Client: The target is elongation factor P from Ruegeria.

Target sequence: MLLQRLSLIAVSTLAPLASHATSALEVDEFTVNCVSELDGSTVTLARTAGTDKGHITTPTIEGEADIYPAGESMTYVLIKDETVVTFVMNYESLKYNMMVKSTTQTHDRGTCTQS

Starting nanobody, numbered sequentially: QVQLQESGGGLVQAGGSLRLSCAASGNILFGAAMGWYRQAPGKEREFVASIFWTGTTFYADSVKGRFTISRDNAKNTVYLQMNSLKPEDTAVYYCAVDNLDVDDDSDDYVYWGQGTQVTVSS

This is the structural model for those sequences.
């Protein structure tokens, strides 16, 4: 087994892959894809395993979200660029409601599927 | 449902202060935001401030640094401390709860109070 060579160079090249492993560790254990019943647009949610953090992607804004489970529901809150997105999903029915608050306030709703 | 009662409005001179309160009764759903909107005569209702149950706050640019929103989750009550009041702050102030109940068939997502008049004289 020539791979047992304790080369400093091999260890050094693995350190950048550890940075990619950190990114792979941020790959969601749990991904949800949602479709608006109002206009057919999509919202994608991801949750990092073992954390209160996730990612929400809407047609107009995306970013890191705080996650708040409560009862049968899961709430994602994204705050970015003077905009608040609140997304609530019931994880038994897979229905969602979403509010986007900026200078105006809009609502969306629809149904999700887990990938 | 949710019922909202505002209090604390009144007449005040420019530069003065008022503190609004809004008591909510009924079932405030998880994830709901509570907040304040205002409407001057002949204008559309506009956002003033909101607070999430986590304590996160959001303010209209016109009130940042002058108004402070807070909430008491145990009492289902939200407060708006208004300092350095200006004549342009004159409006009816409405308490609101944004209810994102995914299992409710209602078409209404936001519950409104009856409003409290704030008048700021020059």

Consultant: All structures and binding outcomes here are computed, not measured.

Client: Tell me whether Asp98 to Leu, in the nanobody's CDR3, affects binding.

Consultant: It seems to: predicted binding weakens. The mutation trades a charge for a hydrophobic side chain, but neither version can be placed reliably on the target, so no contact explains the loss.

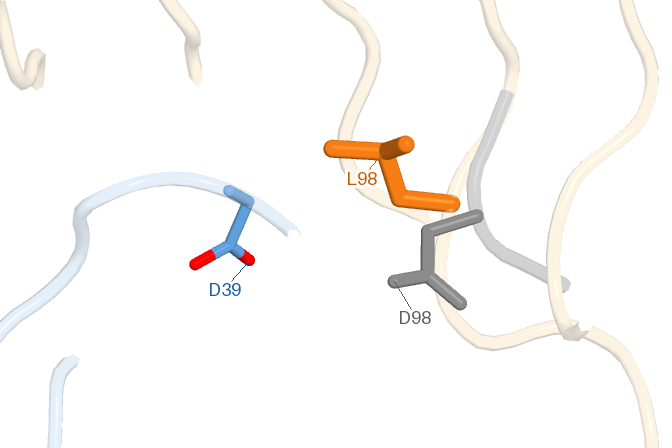
Asp98 to Leu near target Asp39, with the old binder overlaid on the new pose, the old side chain gray, the new one orange and target residues blue. Throughout, dashed lines are the polar contacts of just the one model drawn; the text counts only contacts that most of the models share.

Client: Does the Ser106 to Thr variant, also in CDR3, bind more tightly than the parent?

Consultant: No, about as tightly, by prediction. Threonine keeps the hydroxyl and adds a methyl group, and the binding position remains uncertain.

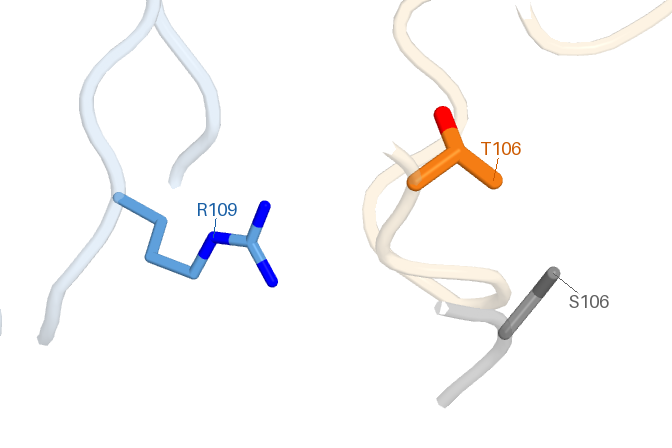
Ser106 to Thr near target Arg109, with the old binder overlaid on the new pose.

Client: Should Val102 to Asp go into the affinity-maturation round?

Consultant: No; it is predicted to undermine binding. It puts a charge at a hydrophobic CDR3 position, though without a trustworthy pose the cause is unclear.

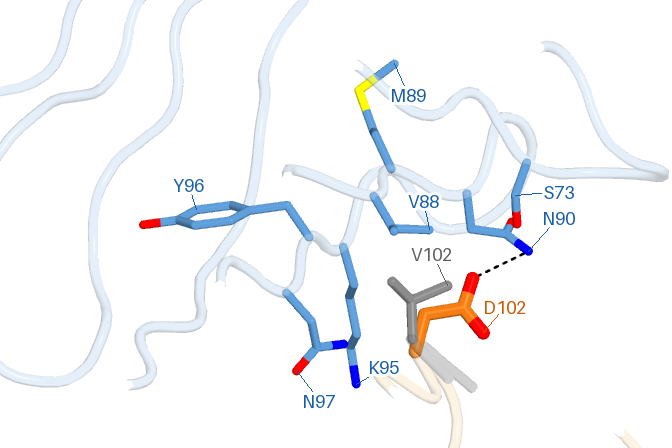
Val102 to Asp, with target Val88, Asn90, Lys95 and Asn97.

Client: Verdict on Tyr109 to His in CDR3?

Consultant: Neutral, as modelled. The ring becomes smaller and more polar, and the nanobody still has no settled placement.

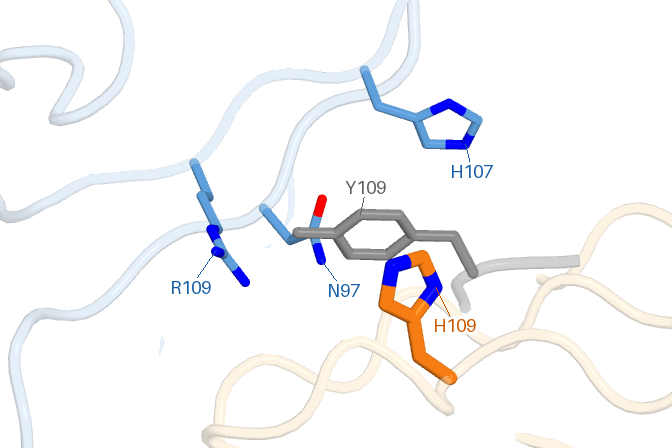
Tyr109 to His, with target Asn97, His107 and Arg109.

Client: Is Leu100 to His, in the same loop, a gain or a loss?

Consultant: A wash, by prediction. A polar ring replaces a hydrophobic branch, with no dependable contacts to compare. The starting design remains the parent.

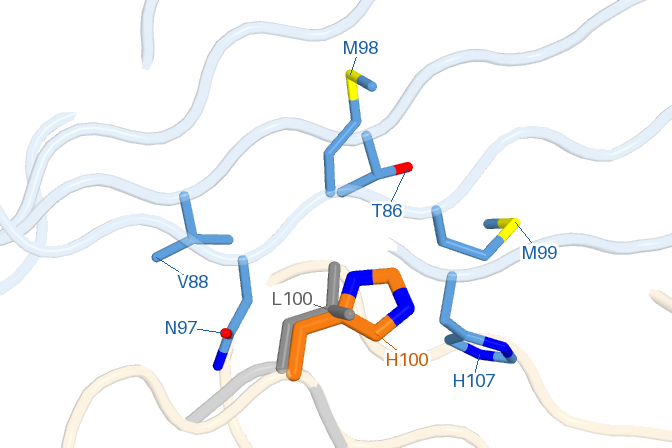
Leu100 to His, with target Val88, Asn97, Met98 and Met99.

Client: Tell me whether Thr54 to Val, in CDR2, affects binding.

Consultant: It seems to: predicted binding improves, and this becomes the parent. A credible pose emerges, with Val54 against Tyr68 and Val77 on the target's strands. Valine has threonine's shape with a methyl in place of the hydroxyl, which probably suits that hydrophobic patch better.

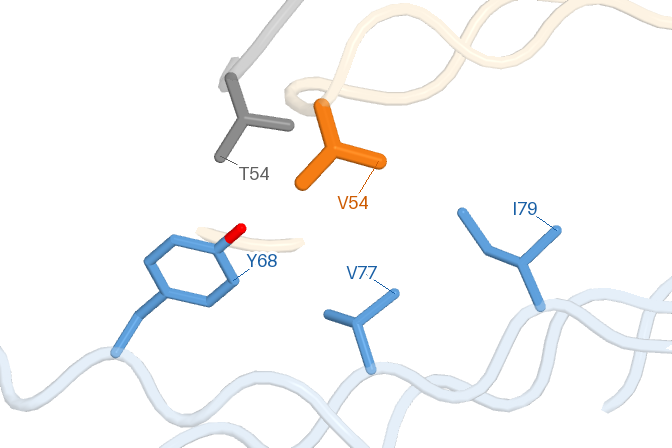
Thr54 to Val, with target Tyr68, Val77 and Ile79.

Client: Does the Asp101 to Ser variant bind more tightly than this parent?

Consultant: No, the predicted strength is about the same. This CDR3 residue hydrogen-bonds to target Asn97 through its backbone, which serine does equally well.

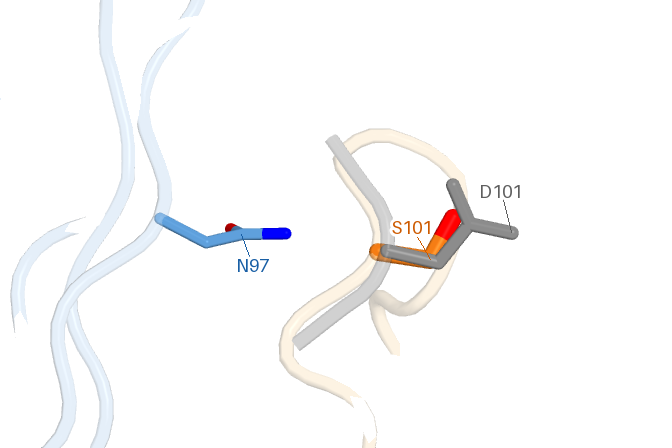
Asp101 to Ser, with target Asn97.

Client: Should Asp107 to Glu, in CDR3, go into the maturation round?

Consultant: Optional; computed binding seems unaffected. Either acid forms a salt bridge with target Arg109, so the extra length apparently adds nothing.

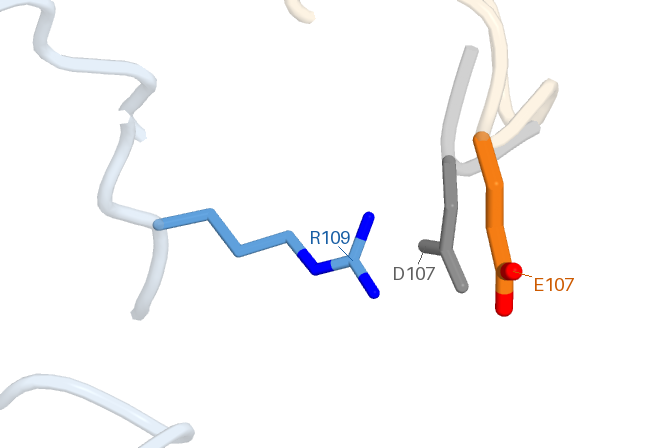
Asp107 to Glu, with target Arg109.

Client: Verdict on Asp103 to Gln in CDR3?

Consultant: Predicted to be neutral. Aspartate hydrogen-bonds to target Asn90, whereas glutamine only grazes it, and the binder's Val102 loses contact with target Lys95. Neither interaction seems to count for much.

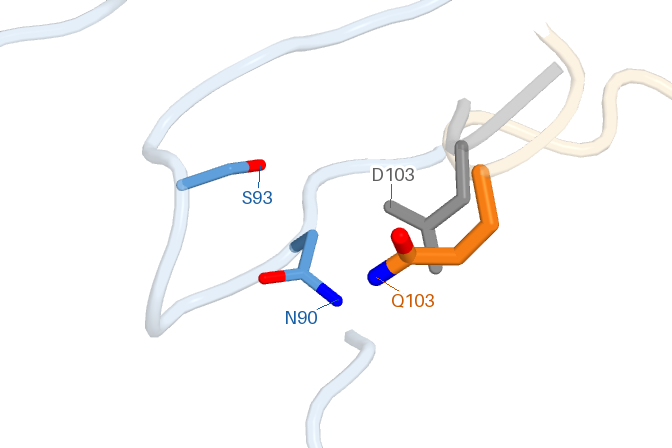
Asp103 to Gln, with target Asn90 and Ser93.

Client: Is Tyr109 to Gln a gain or a loss, in your view?

Consultant: Seemingly neither, in the predictions. The tyrosine ring rests against target His107, while glutamine hydrogen-bonds to target Asn97 instead. Since histidine was also neutral, this position looks tolerant. The parent still carries only Val54.

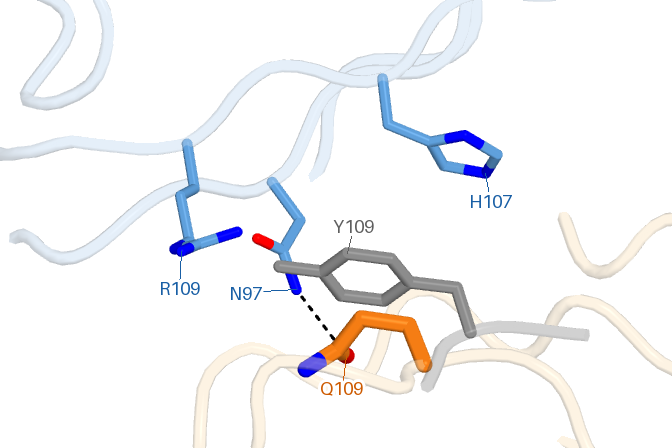
Tyr109 to Gln, with target Asn97, His107 and Arg109.

Client: Tell me whether Ala33 to Leu, in CDR1, affects binding.

Consultant: It seems to: predicted binding improves greatly, and Leu33 joins the parent. Alanine hardly reaches target Met99, while leucine nestles against both Met99 and Lys101. It likely fills a gap, and lysine's long hydrocarbon stem can make a good partner despite its charged tip.

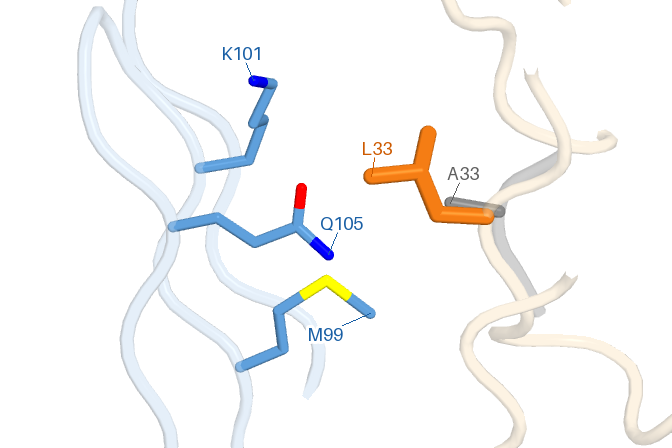
Ala33 to Leu, with target Met99, Lys101 and Gln105.

Client: Does the Phe52 to Met variant, in CDR2, bind more tightly than the parent?

Consultant: No, far less tightly, as modelled. Phenylalanine spans target Val84, Met99 and Lys101; methionine keeps only Val84. The binder's Thr56, Phe58 and Asp98 also lose their contacts with target Val84, Ser102 and Met99, respectively. A flexible chain apparently cannot replace a flat ring that supports the surrounding fit.

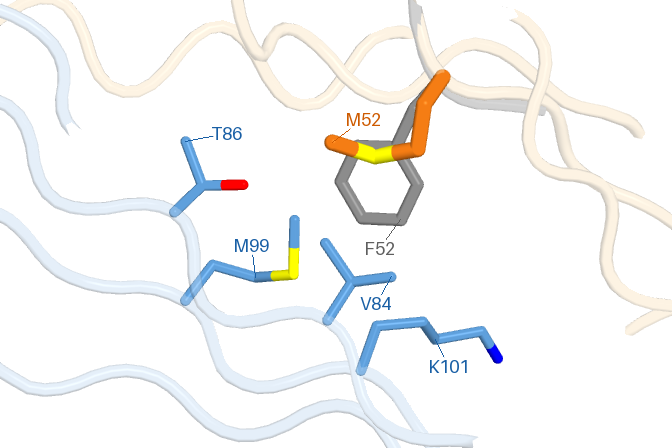
Phe52 to Met, with target Val84, Thr86, Met99 and Lys101.

Client: Should Thr56 to Asp, in CDR2, go into the maturation round?

Consultant: No; it is expected to undermine binding severely. Threonine lies against target Val84, while aspartate meets Ile79 instead, and the salt bridge from binder Asp105 to target Lys95 disappears. A charge is probably costly among these hydrophobic side chains.

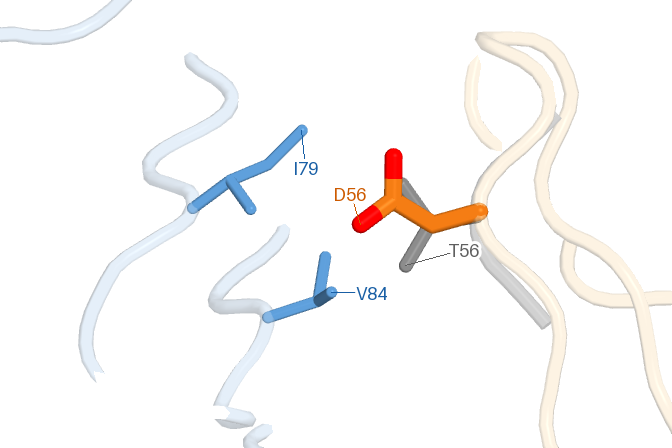
Thr56 to Asp, with target Ile79 and Val84.

Client: Verdict on Leu33 to Met?

Consultant: Neutral, by prediction. Methionine covers target Met99 and Lys101 just as leucine does, suggesting that hydrophobic reach matters more here than exact shape. Leucine stays.

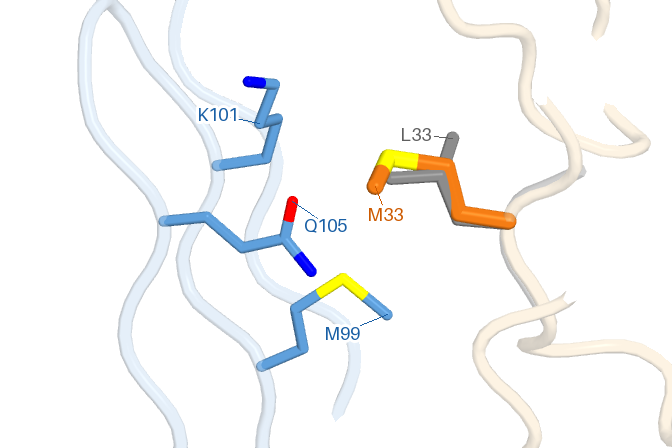
Leu33 to Met, with target Met99, Lys101 and Gln105.

Client: Is Phe52 to Tyr a gain or a loss?

Consultant: Seemingly a large loss in computed binding. Both rings touch target Val84, Met99 and Lys101, so the contacts don't explain it. Perhaps the added hydroxyl is crowded or lacks a partner. Together with the methionine result, this suggests a site that needs an unadorned aromatic ring.

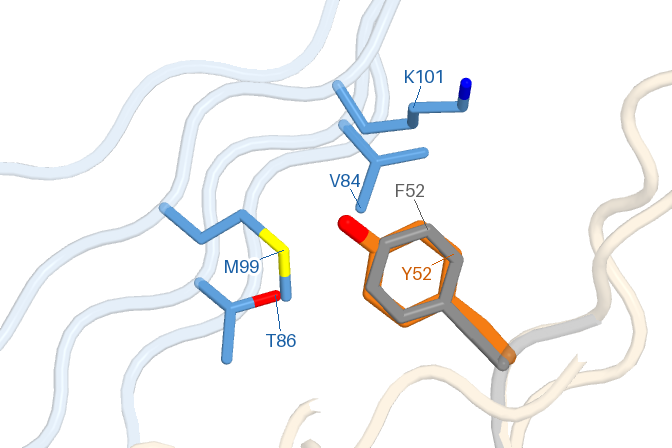
Phe52 to Tyr, with target Val84, Thr86, Met99 and Lys101.

Client: Tell me whether Phe30 to Ile, in CDR1, affects binding.

Consultant: It seems to: predicted binding improves, so Ile30 is carried forward. Both residues sit against target Tyr68 and Thr75, but their surroundings shift. The binder's Gly31 backbone now hydrogen-bonds to target Thr86, its Phe52 also reaches Thr86, and its Trp53 meets target Tyr68. Meanwhile, CDR3's Leu100 and Val102 leave target Val88, and Val102 leaves Asn90 too. The smaller side chain may let CDR1 and CDR2 settle closer, outweighing those losses.

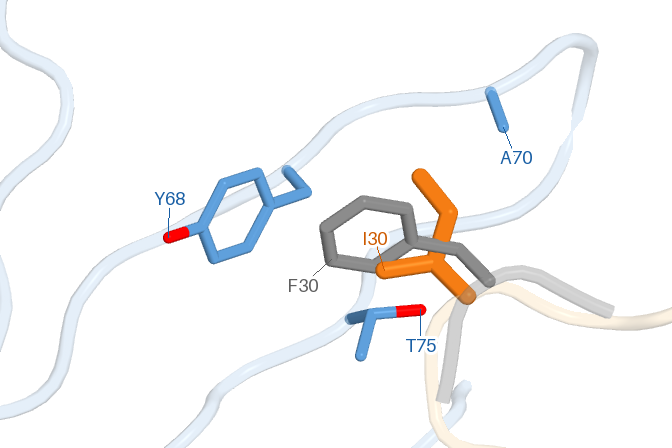
Phe30 to Ile, with target Tyr68, Ala70 and Thr75.

Client: Does the Trp53 to Gly variant, in CDR2, bind more tightly than the new parent?

Consultant: No, about as tightly, as computed. Tryptophan's contact with target Tyr68 goes, and glycine makes no lasting contact, but binder Leu100 and Val102 return to target Val88. That may compensate, or the large ring may contribute little. Trp53 stays.

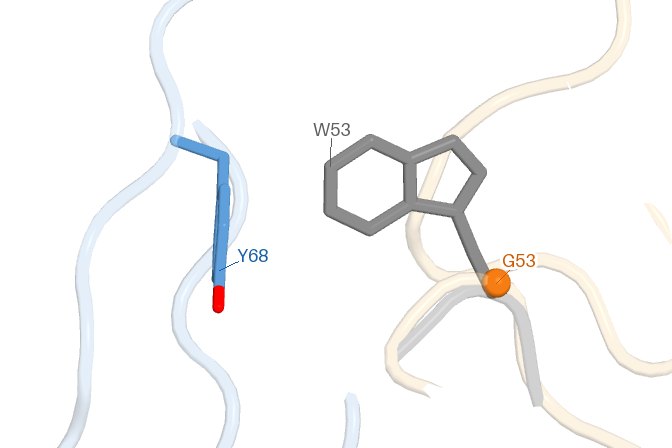
Trp53 to Gly, with target Tyr68.

Client: Should Phe58 to Trp, in CDR2, go into the maturation round?

Consultant: No; it is predicted to undermine binding. Phenylalanine touches target Val84, Lys101 and Ser102. Tryptophan gives up Ser102 and adds a hydrogen bond to the backbone of target Glu82, while binder Leu33 gains target Gln105. However, binder Phe52 shifts from target Thr86, Met99 and Lys101 toward Val77 and Ile79. Displacing that sensitive ring probably costs more than the new contacts provide.

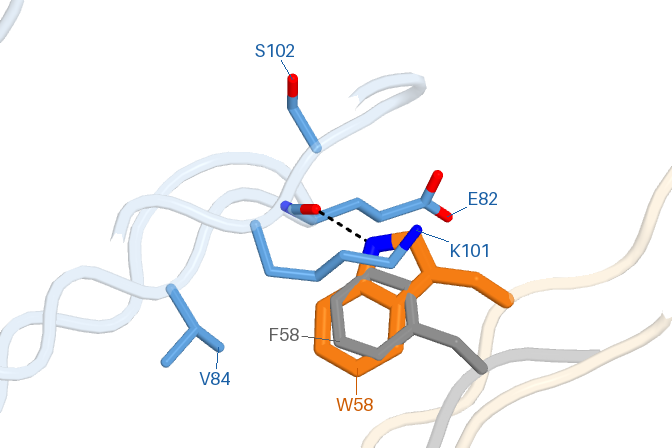
Phe58 to Trp, with target Glu82, Val84, Lys101 and Ser102.

Client: Verdict on Thr56 to Val?

Consultant: Neutral, as modelled, so threonine stays. Valine keeps target Val84 and adds Ile79, without a clear benefit. The hydroxyl seems dispensable, which fits the idea that aspartate's trouble is its charge.

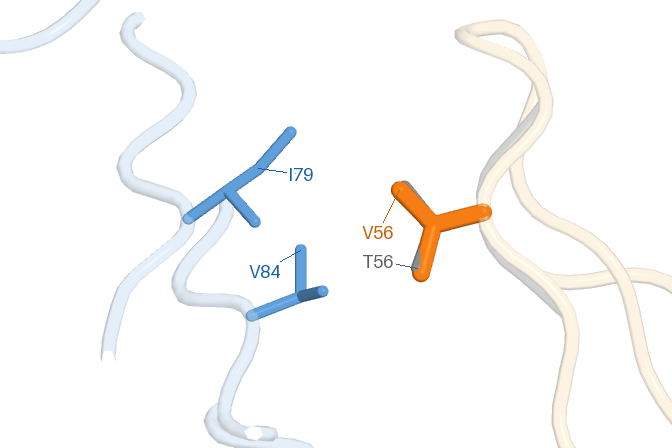
Thr56 to Val, with target Ile79 and Val84.

Client: Which design is best overall?

Consultant: The one combining Thr54 to Val, Ala33 to Leu and Phe30 to Ile. It is predicted to bind far better than the starting design, with a confidently modelled interface.

Final sequence: QVQLQESGGGLVQAGGSLRLSCAASGNILIGALMGWYRQAPGKEREFVASIFWVGTTFYADSVKGRFTISRDNAKNTVYLQMNSLKPEDTAVYYCAVDNLDVDDDSDDYVYWGQGTQVTVSS

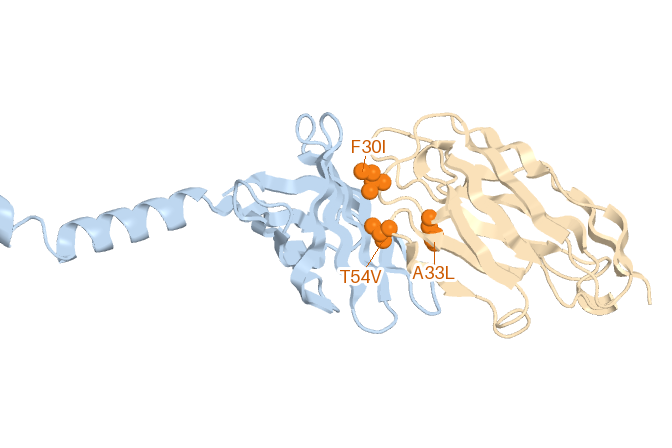
The final complex, with the target pale blue, the binder pale orange and side chains that differ from the start as orange spheres.

Client: What does this target want from a binder?

Consultant: The predictions favor well-fitted hydrophobic side chains from CDR1 and CDR2, laid across the target's strands. Binder position 33 wants leucine or methionine to reach target Met99 and Lys101. Position 52 wants phenylalanine, against target Val84, Thr86, Met99 and Lys101. Valine suits position 54, by target Tyr68 and Val77, and isoleucine suits position 30, by Tyr68 and Thr75. Beside target Val84, position 56 accepts a small uncharged residue, and position 58 prefers phenylalanine to tryptophan.

In CDR3, the predictions favor keeping Asp98, which in the final model hydrogen-bonds to target Gln105 and His107, and Val102, which rests against target Asn97. Their replacements, leucine and aspartate respectively, were tested only before a reliable pose emerged. Binder positions 53, 100, 101, 103, 106, 107 and 109 tolerate the substitutions tried, without gaining from them.

Above all, the predictions argue against methionine or tyrosine at 52, a negative charge at 56, and extra bulk at 58, even when it brings a new hydrogen bond.